# Reading an antibody interface with a phage-associated protein

A lone tryptophan sits in a helix of our target, a Pseudomonas phage-associated protein of the BcepMu gp16 family, amid a site of charged and nonpolar side chains and exposed loops. The binder is an antibody Fv. All structures and effects described here come from a structural model: they are plausible predictions, unverified by experiment.

Target: MHGIRTAAQARAWLDQQGKSVQEFAREHGVDPATTYQVLSGRKKGRRGESHRVAVLLGMKEGVVPERAPS

Starting design: VH: EVQLVESGGGLVQPGGSLRLSCAASGFTFRYHYMNWVRQAPGKGLEWVSYITALGGTSYYADSVKGRFTISRDNAKNSLYLQMNSLRAEDTAVYYCARTQTVVRSMALSYMLDYWGQGTLVTVSS VL: DIVMTQSPLSLPVTPGEPASISCRSSQSLLSSEGENYLDWYLQKPGQSPQLLIYLVSSRASGVPDRFSGSGSGTDFTLKISRVEAEDVGVYYCMQNLNLYTFGQGTRLEIK

Numbering is sequential along each chain. Each design is compared with the parent, the best design so far.

## Around the target's His28 and Glu66

Is heavy-chain Y33F with light-chain L30V predicted to retain less affinity than the parent?

Result: No, it holds more, and both mutations carry forward. In CDR-H1, Phe33 keeps tyrosine's contact with target His28 and adds Glu27, suggesting that the ring needs no hydroxyl. Heavy-chain Leu54 loses a backbone hydrogen bond. Light-chain position 30 makes no lasting contact either way, though it may share the credit.

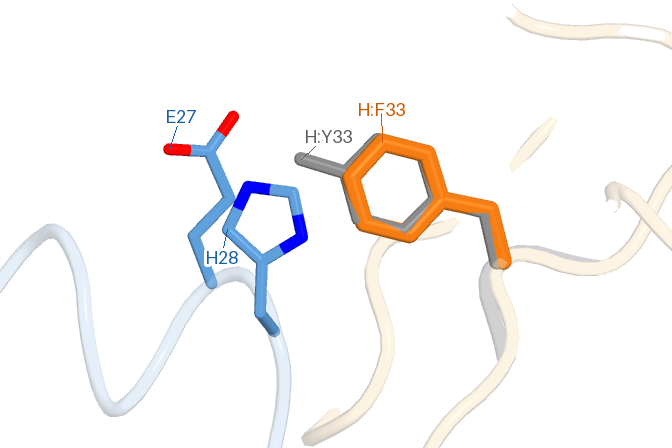
Heavy-chain Y33F beside target Glu27 and His28, with the old side chain gray, the new one orange and target residues blue. In every panel, a dashed line is a polar contact in that particular model; some don't hold up in repeat predictions, and the text doesn't count them.

Is heavy-chain R30Y/L108F expected to enhance or reduce affinity?

Result: Expected to reduce it greatly. Arg30 formed a salt bridge with target Glu49, and Leu108 in CDR-H3 rested against target Trp13 and Leu56. The model cannot place this variant reliably, so lost charge and added bulk are only possible causes.

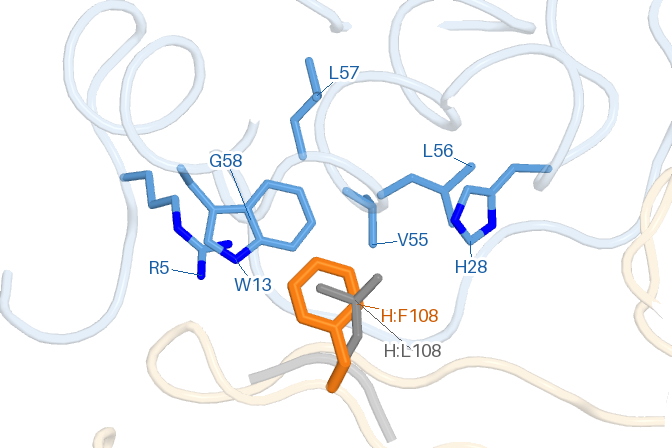
Heavy-chain L108F near target Trp13, Val55 and Leu56.

Does heavy-chain L54A/R98Y/V102I grip more tightly in the model?

Result: Seemingly not; its grip loosens sharply. Ala54 trades target Gly29 for a backbone bond to Arg26, and Tyr98 loses arginine's faint contact with target Glu66. Ile102 still meets target Val63, but heavy-chain Met111 no longer does. Removing a positive charge near Glu66 may contribute.

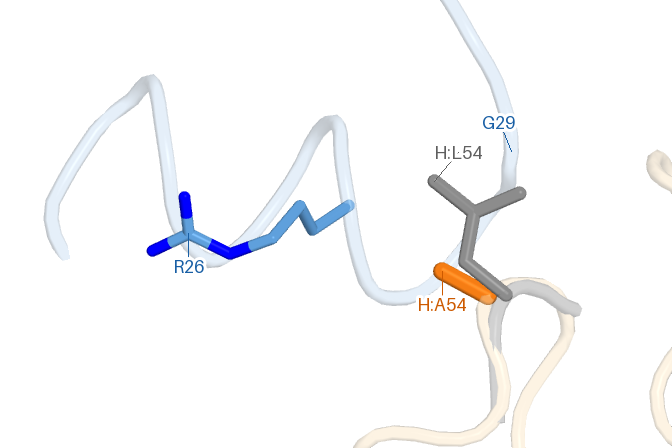
Heavy-chain L54A beside target Arg26 and Gly29.

Is heavy-chain T28H/F33L/Y110G predicted to retain less affinity?

Result: Yes, far less. The new histidine reaches target Ala68 but loses threonine's side-chain hydrogen bond to Glu66. Leu33 only grazes target Glu27, and both it and Gly110 abandon target His28. Removing two rings probably leaves that histidine poorly covered.

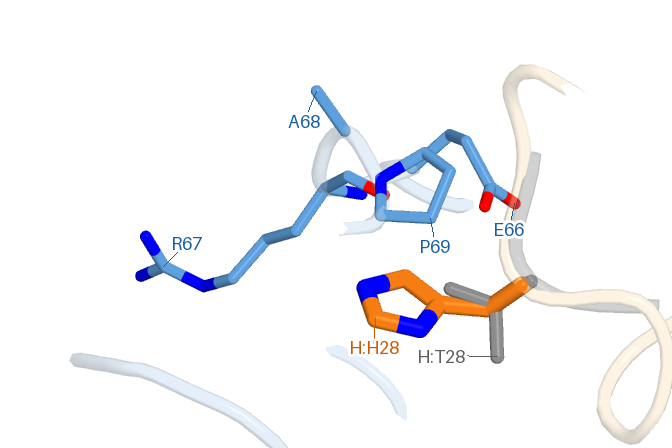
Heavy-chain T28H near target Glu66 and Ala68.

Should heavy-chain H32N/F33L raise or lower predicted affinity?

Result: It lowers it greatly. Asn32 loses histidine's hydrogen bond to target Glu66, which now lies near the like charge of heavy-chain Asp113. Leu33 again misses target His28, hinting that a ring fits better, although F33L is never tested alone.

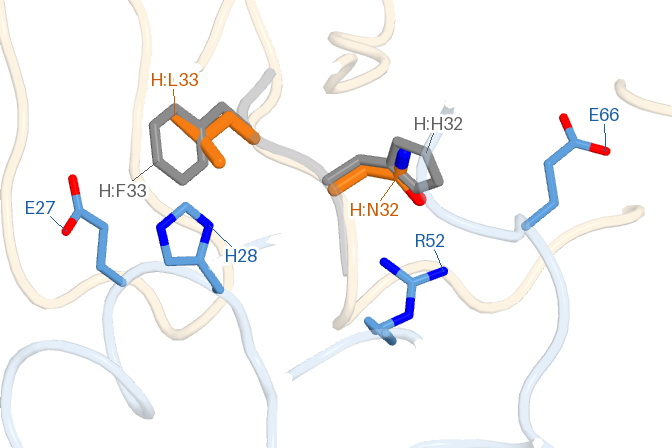
Heavy-chain H32N/F33L with target Glu27, His28 and Glu66.

## Near the target's Glu49, Arg52 and Val63

Does heavy-chain Y31W/S105R with light-chain Y54W hold on more tightly in the model?

Result: Seemingly not; it holds far more loosely. Tyr31 lay against target Gly29, Val30, Glu49 and Arg52, hydrogen-bonding to Glu49. Trp31 bonds to Gly29 and Arg52 but leaves Glu49 for Glu66 and Arg67. Arg105 keeps serine's backbone bond to target Glu61, while light-chain Trp54 loses a marginal contact with target Val63.

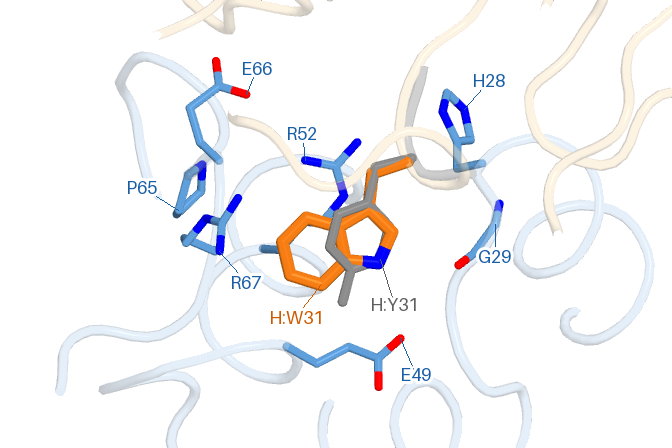
Heavy-chain Y31W among target Gly29, Glu49, Arg52 and Glu66.

Is heavy-chain F27W/Y31W with light-chain Y54R predicted to retain less affinity?

Result: Yes, much less. Trp31 spreads along target Pro65 to Ala68, again leaving Glu49. Trp27 only brushes target Glu66, where phenylalanine sat snugly, and heavy-chain His32 loses its bond there. Light-chain Arg54 skims target Val63, as tyrosine did. New contacts evidently need not compensate for displaced ones.

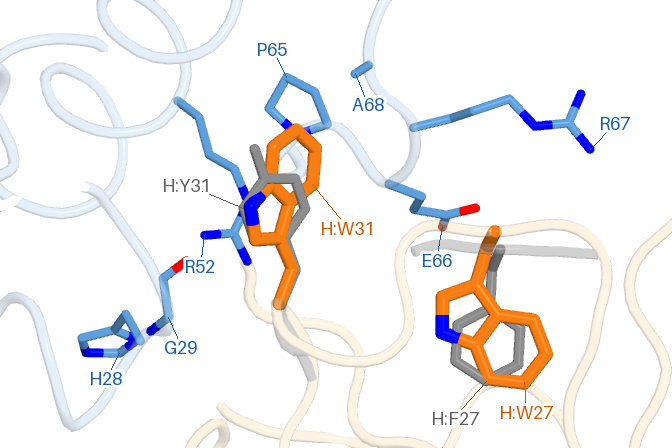
Heavy-chain F27W/Y31W near target Arg52, Glu66 and Arg67.

Is heavy-chain Y31W/L54M expected to be affinity-enhancing or affinity-reducing?

Result: Expected to be reducing. Met54 preserves leucine's contacts with target Arg26 and Gly29, whereas Trp31 again gives up target Val30 and Glu49. Tyrosine's size and hydroxyl appear better suited to this spot.

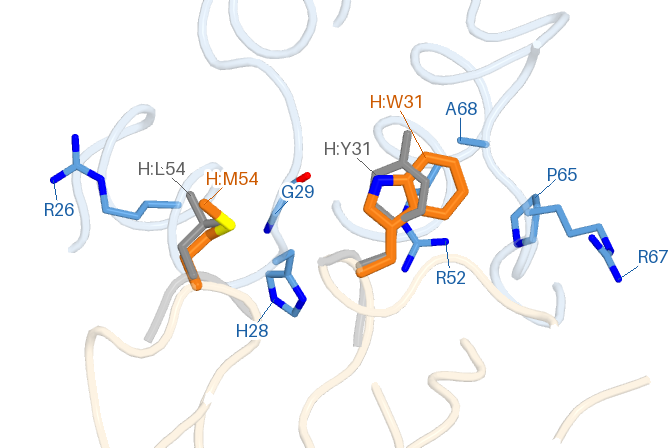
Heavy-chain Y31W/L54M with target Arg26, Gly29 and Arg52.

Does the model give heavy-chain L54Y/V102A a tighter hold?

Result: Seemingly not; its grip loosens. Tyr54 still touches target Arg26 and Gly29, and the smaller Ala102 still touches target Val63. These unchanged partners do not explain the decline.

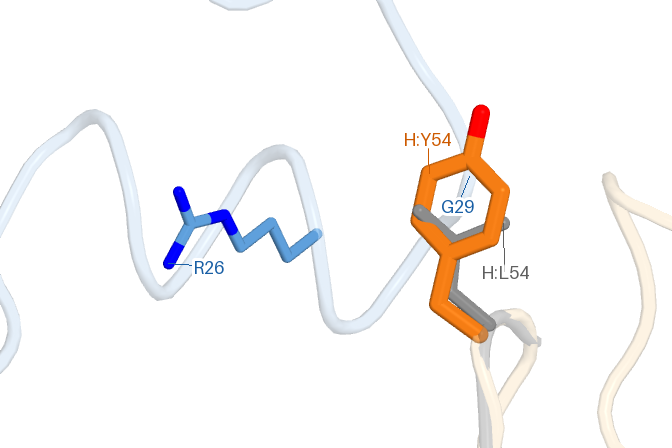
Heavy-chain L54Y beside target Arg26 and Gly29.

Is heavy-chain T28F/V102T with light-chain Y54W predicted to retain less affinity?

Result: Yes, it retains less. Phe28 leans on target Glu66 and Arg67 but cannot supply threonine's side-chain hydrogen bond. Thr102 keeps target Val63 and adds a bond to the Gly62 backbone. Light-chain Trp54 and heavy-chain Met111 both leave Val63, perhaps weakening its nonpolar cover.

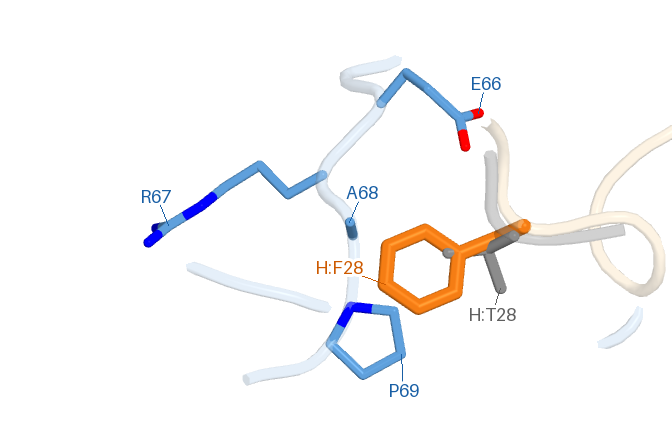
Heavy-chain T28F beside target Glu66 and Arg67.

## Along the target's Arg26 and Glu27

Should heavy-chain T52D/L54G with light-chain Y37F enhance or reduce predicted affinity?

Result: It enhances it, and all three mutations join the parent. In CDR-H2, Asp52 keeps threonine's contact with target Glu27 and adds a salt bridge to Arg26. Gly54 exchanges leucine's side-chain contacts for a backbone bond to Arg26. Charge pairing and a flexible backbone may help together. Light-chain position 37 stays clear of the target.

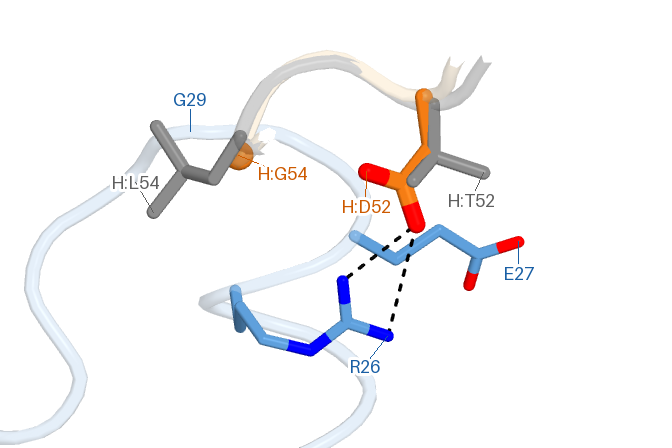
Heavy-chain T52D/L54G with target Arg26, Glu27 and Gly29.

Does heavy-chain D52T/G54L/T101I hold more tightly in the model?

Result: Seemingly not; its grip stays similar, and the parent stands. The two reversions remove the salt bridge and backbone bond to target Arg26, restoring leucine's contacts. Ile101 keeps threonine's contacts with target Leu56 and Val64. Either isoleucine offsets a loss, or the Arg26 bonds matter less than they appear to.

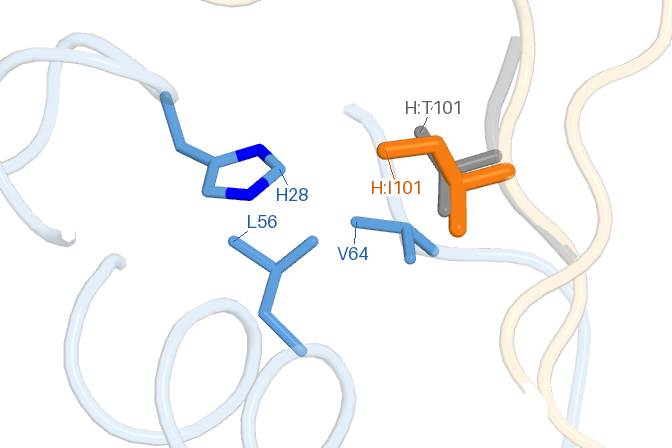
Heavy-chain T101I near target Leu56 and Val64.

Is heavy-chain Y31P/F33Y/A53L predicted to retain less affinity?

Result: Yes, far less, and no dependable binding arrangement emerges. Proline removes the Tyr31 ring that met target Glu49 and Arg52. Leucine may crowd the spot where Ala53 touched target His28 and bonded to the Glu27 backbone. Tyr33 was accommodated in the starting design, so it is the weaker suspect.

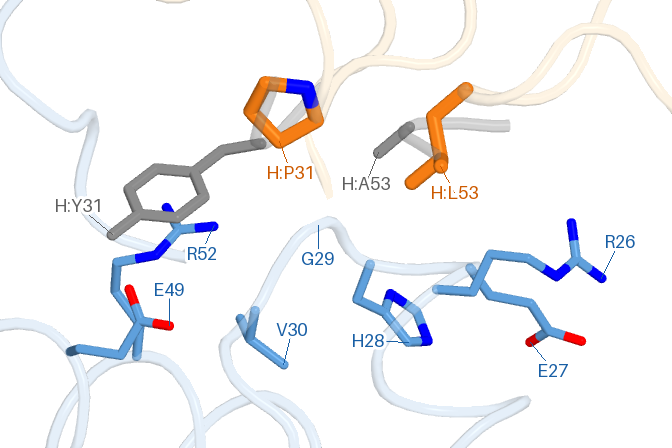
Heavy-chain Y31P/A53L near target Glu27, His28 and Glu49.

## Around the target's Val55, Gly62 and N-terminus

Is heavy-chain T101I/V103T expected to enhance or reduce affinity?

Result: Expected to do neither, so the parent stays. Ile101 keeps target Leu56 but loses Val64, including the backbone bond. Thr103, shaped much like valine, retains target Val55 and the Gly62 backbone bond, and adds a hydrogen bond to Val55's backbone. Two CDR-H1 bonds to target Glu66 disappear, so gains and losses may cancel.

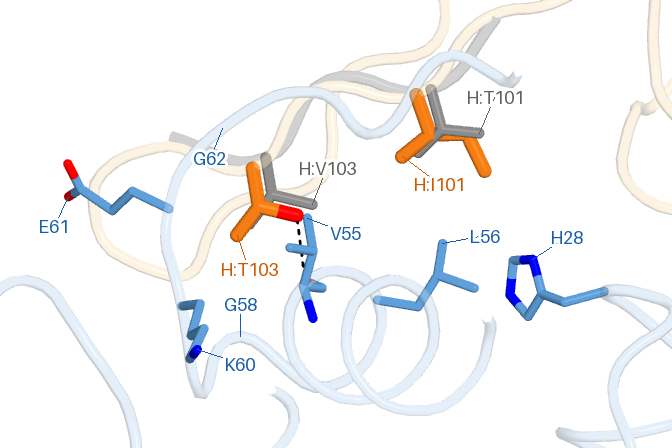
Heavy-chain T101I/V103T with target Val55, Leu56 and Gly62.

Does heavy-chain R98H/V103Y/S105N grip more tightly in the model?

Result: Seemingly not; it loosens greatly. His98 gains a hydrogen bond to target Glu66, but heavy-chain Asp113 now sits near that acid. Tyr103 reaches beyond valine's partners to target Gly3, Gly58 and Glu61. Asn105 loses serine's contact with target His2 and its backbone bond to Glu61. The larger residues may unsettle the loop.

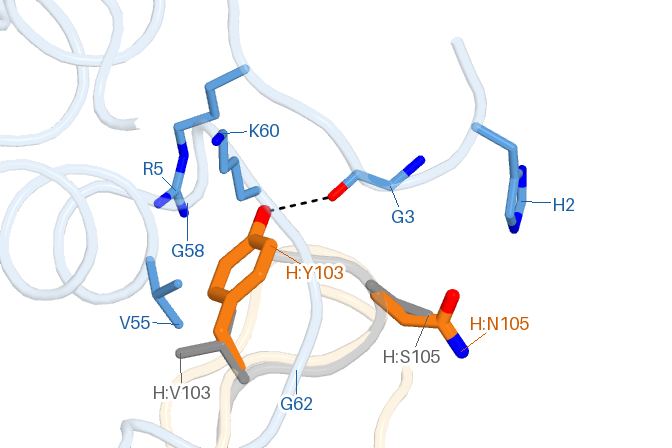
Heavy-chain V103Y/S105N among target His2, Gly3, Val55 and Gly62.

Is heavy-chain R30Y/M106D predicted to retain less affinity?

Result: Yes, much less. Tyr30 forfeits the salt bridge to target Glu49, and neighboring Tyr31 loses its close fit against that residue. Asp106 gains a salt bridge to target Arg5 but gives up methionine's nonpolar contact with Ile4. Exchanging one charge pair for another is apparently no even trade.

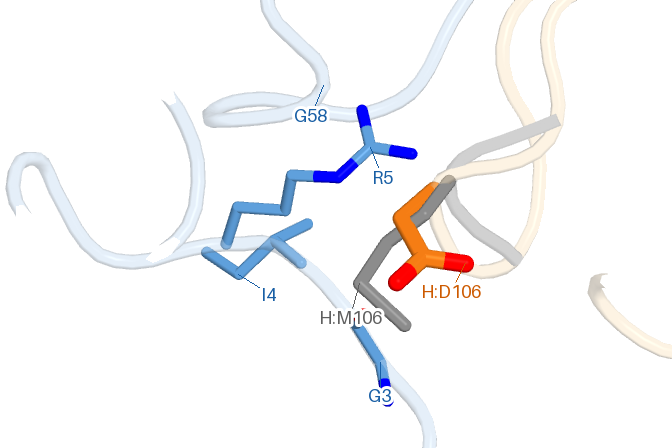
Heavy-chain M106D beside target Gly3, Ile4 and Arg5.

Should heavy-chain V103L/S105L with light-chain Y54D raise or lower predicted affinity?

Result: It lowers it greatly. Leu103 keeps the backbone bond to target Gly62 but shifts from Val55 to Gly58, and Leu105 leaves target His2 and Glu61. Light-chain Asp54 and heavy-chain Met111 both lose target Val63, a nonpolar residue poorly matched to an acid.

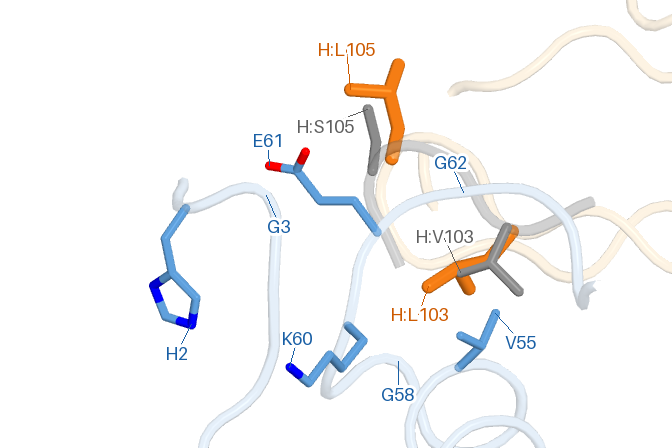
Heavy-chain V103L/S105L near target His2, Val55, Gly58 and Glu61.

## The whole interface

The best design combines heavy-chain Y33F/T52D/L54G with light-chain L30V/Y37F. It is predicted to bind far better than the start, although the model is only moderately confident of its interface.

Final design: VH: EVQLVESGGGLVQPGGSLRLSCAASGFTFRYHFMNWVRQAPGKGLEWVSYIDAGGGTSYYADSVKGRFTISRDNAKNSLYLQMNSLRAEDTAVYYCARTQTVVRSMALSYMLDYWGQGTLVTVSS VL: DIVMTQSPLSLPVTPGEPASISCRSSQSLVSSEGENFLDWYLQKPGQSPQLLIYLVSSRASGVPDRFSGSGSGTDFTLKISRVEAEDVGVYYCMQNLNLYTFGQGTRLEIK

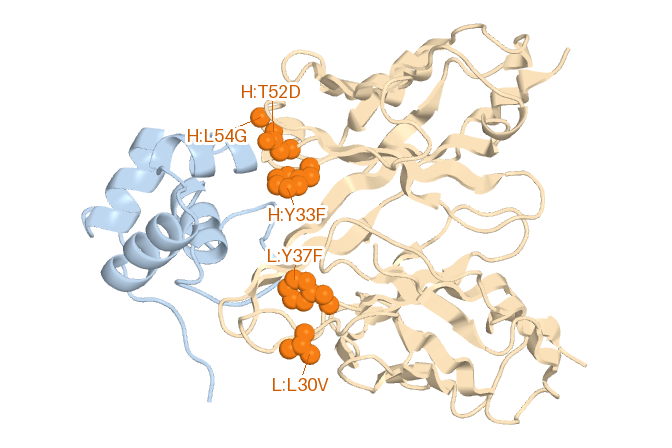
The final complex, with the target pale blue, the binder pale orange and side chains that differ from the start as orange spheres.

What does this target want? With the caution that mutations always come in groups, the predictions favor a heavy chain that offers Arg30 and Tyr31 to target Glu49, hydrogen-bonding Thr28 and His32 to target Glu66, and Phe33 and a small Ala53 to target His28. Asp52 with Gly54 suits target Arg26, though that pair appears replaceable.

In CDR-H3, they favor threonine or isoleucine at 101, valine or threonine at 103, and a small Ser105, close to the target's backbone from Glu61 to Val64. Nonpolar Met106 and Leu108 meet target Ile4 and Trp13, while Val102, Met111 and light-chain Tyr54 cover target Val63.

The predictions argue against tryptophan at heavy-chain 31, losing the ring at 33, replacing the arginines at 30 and 98, and adding bulk at 103 and 105.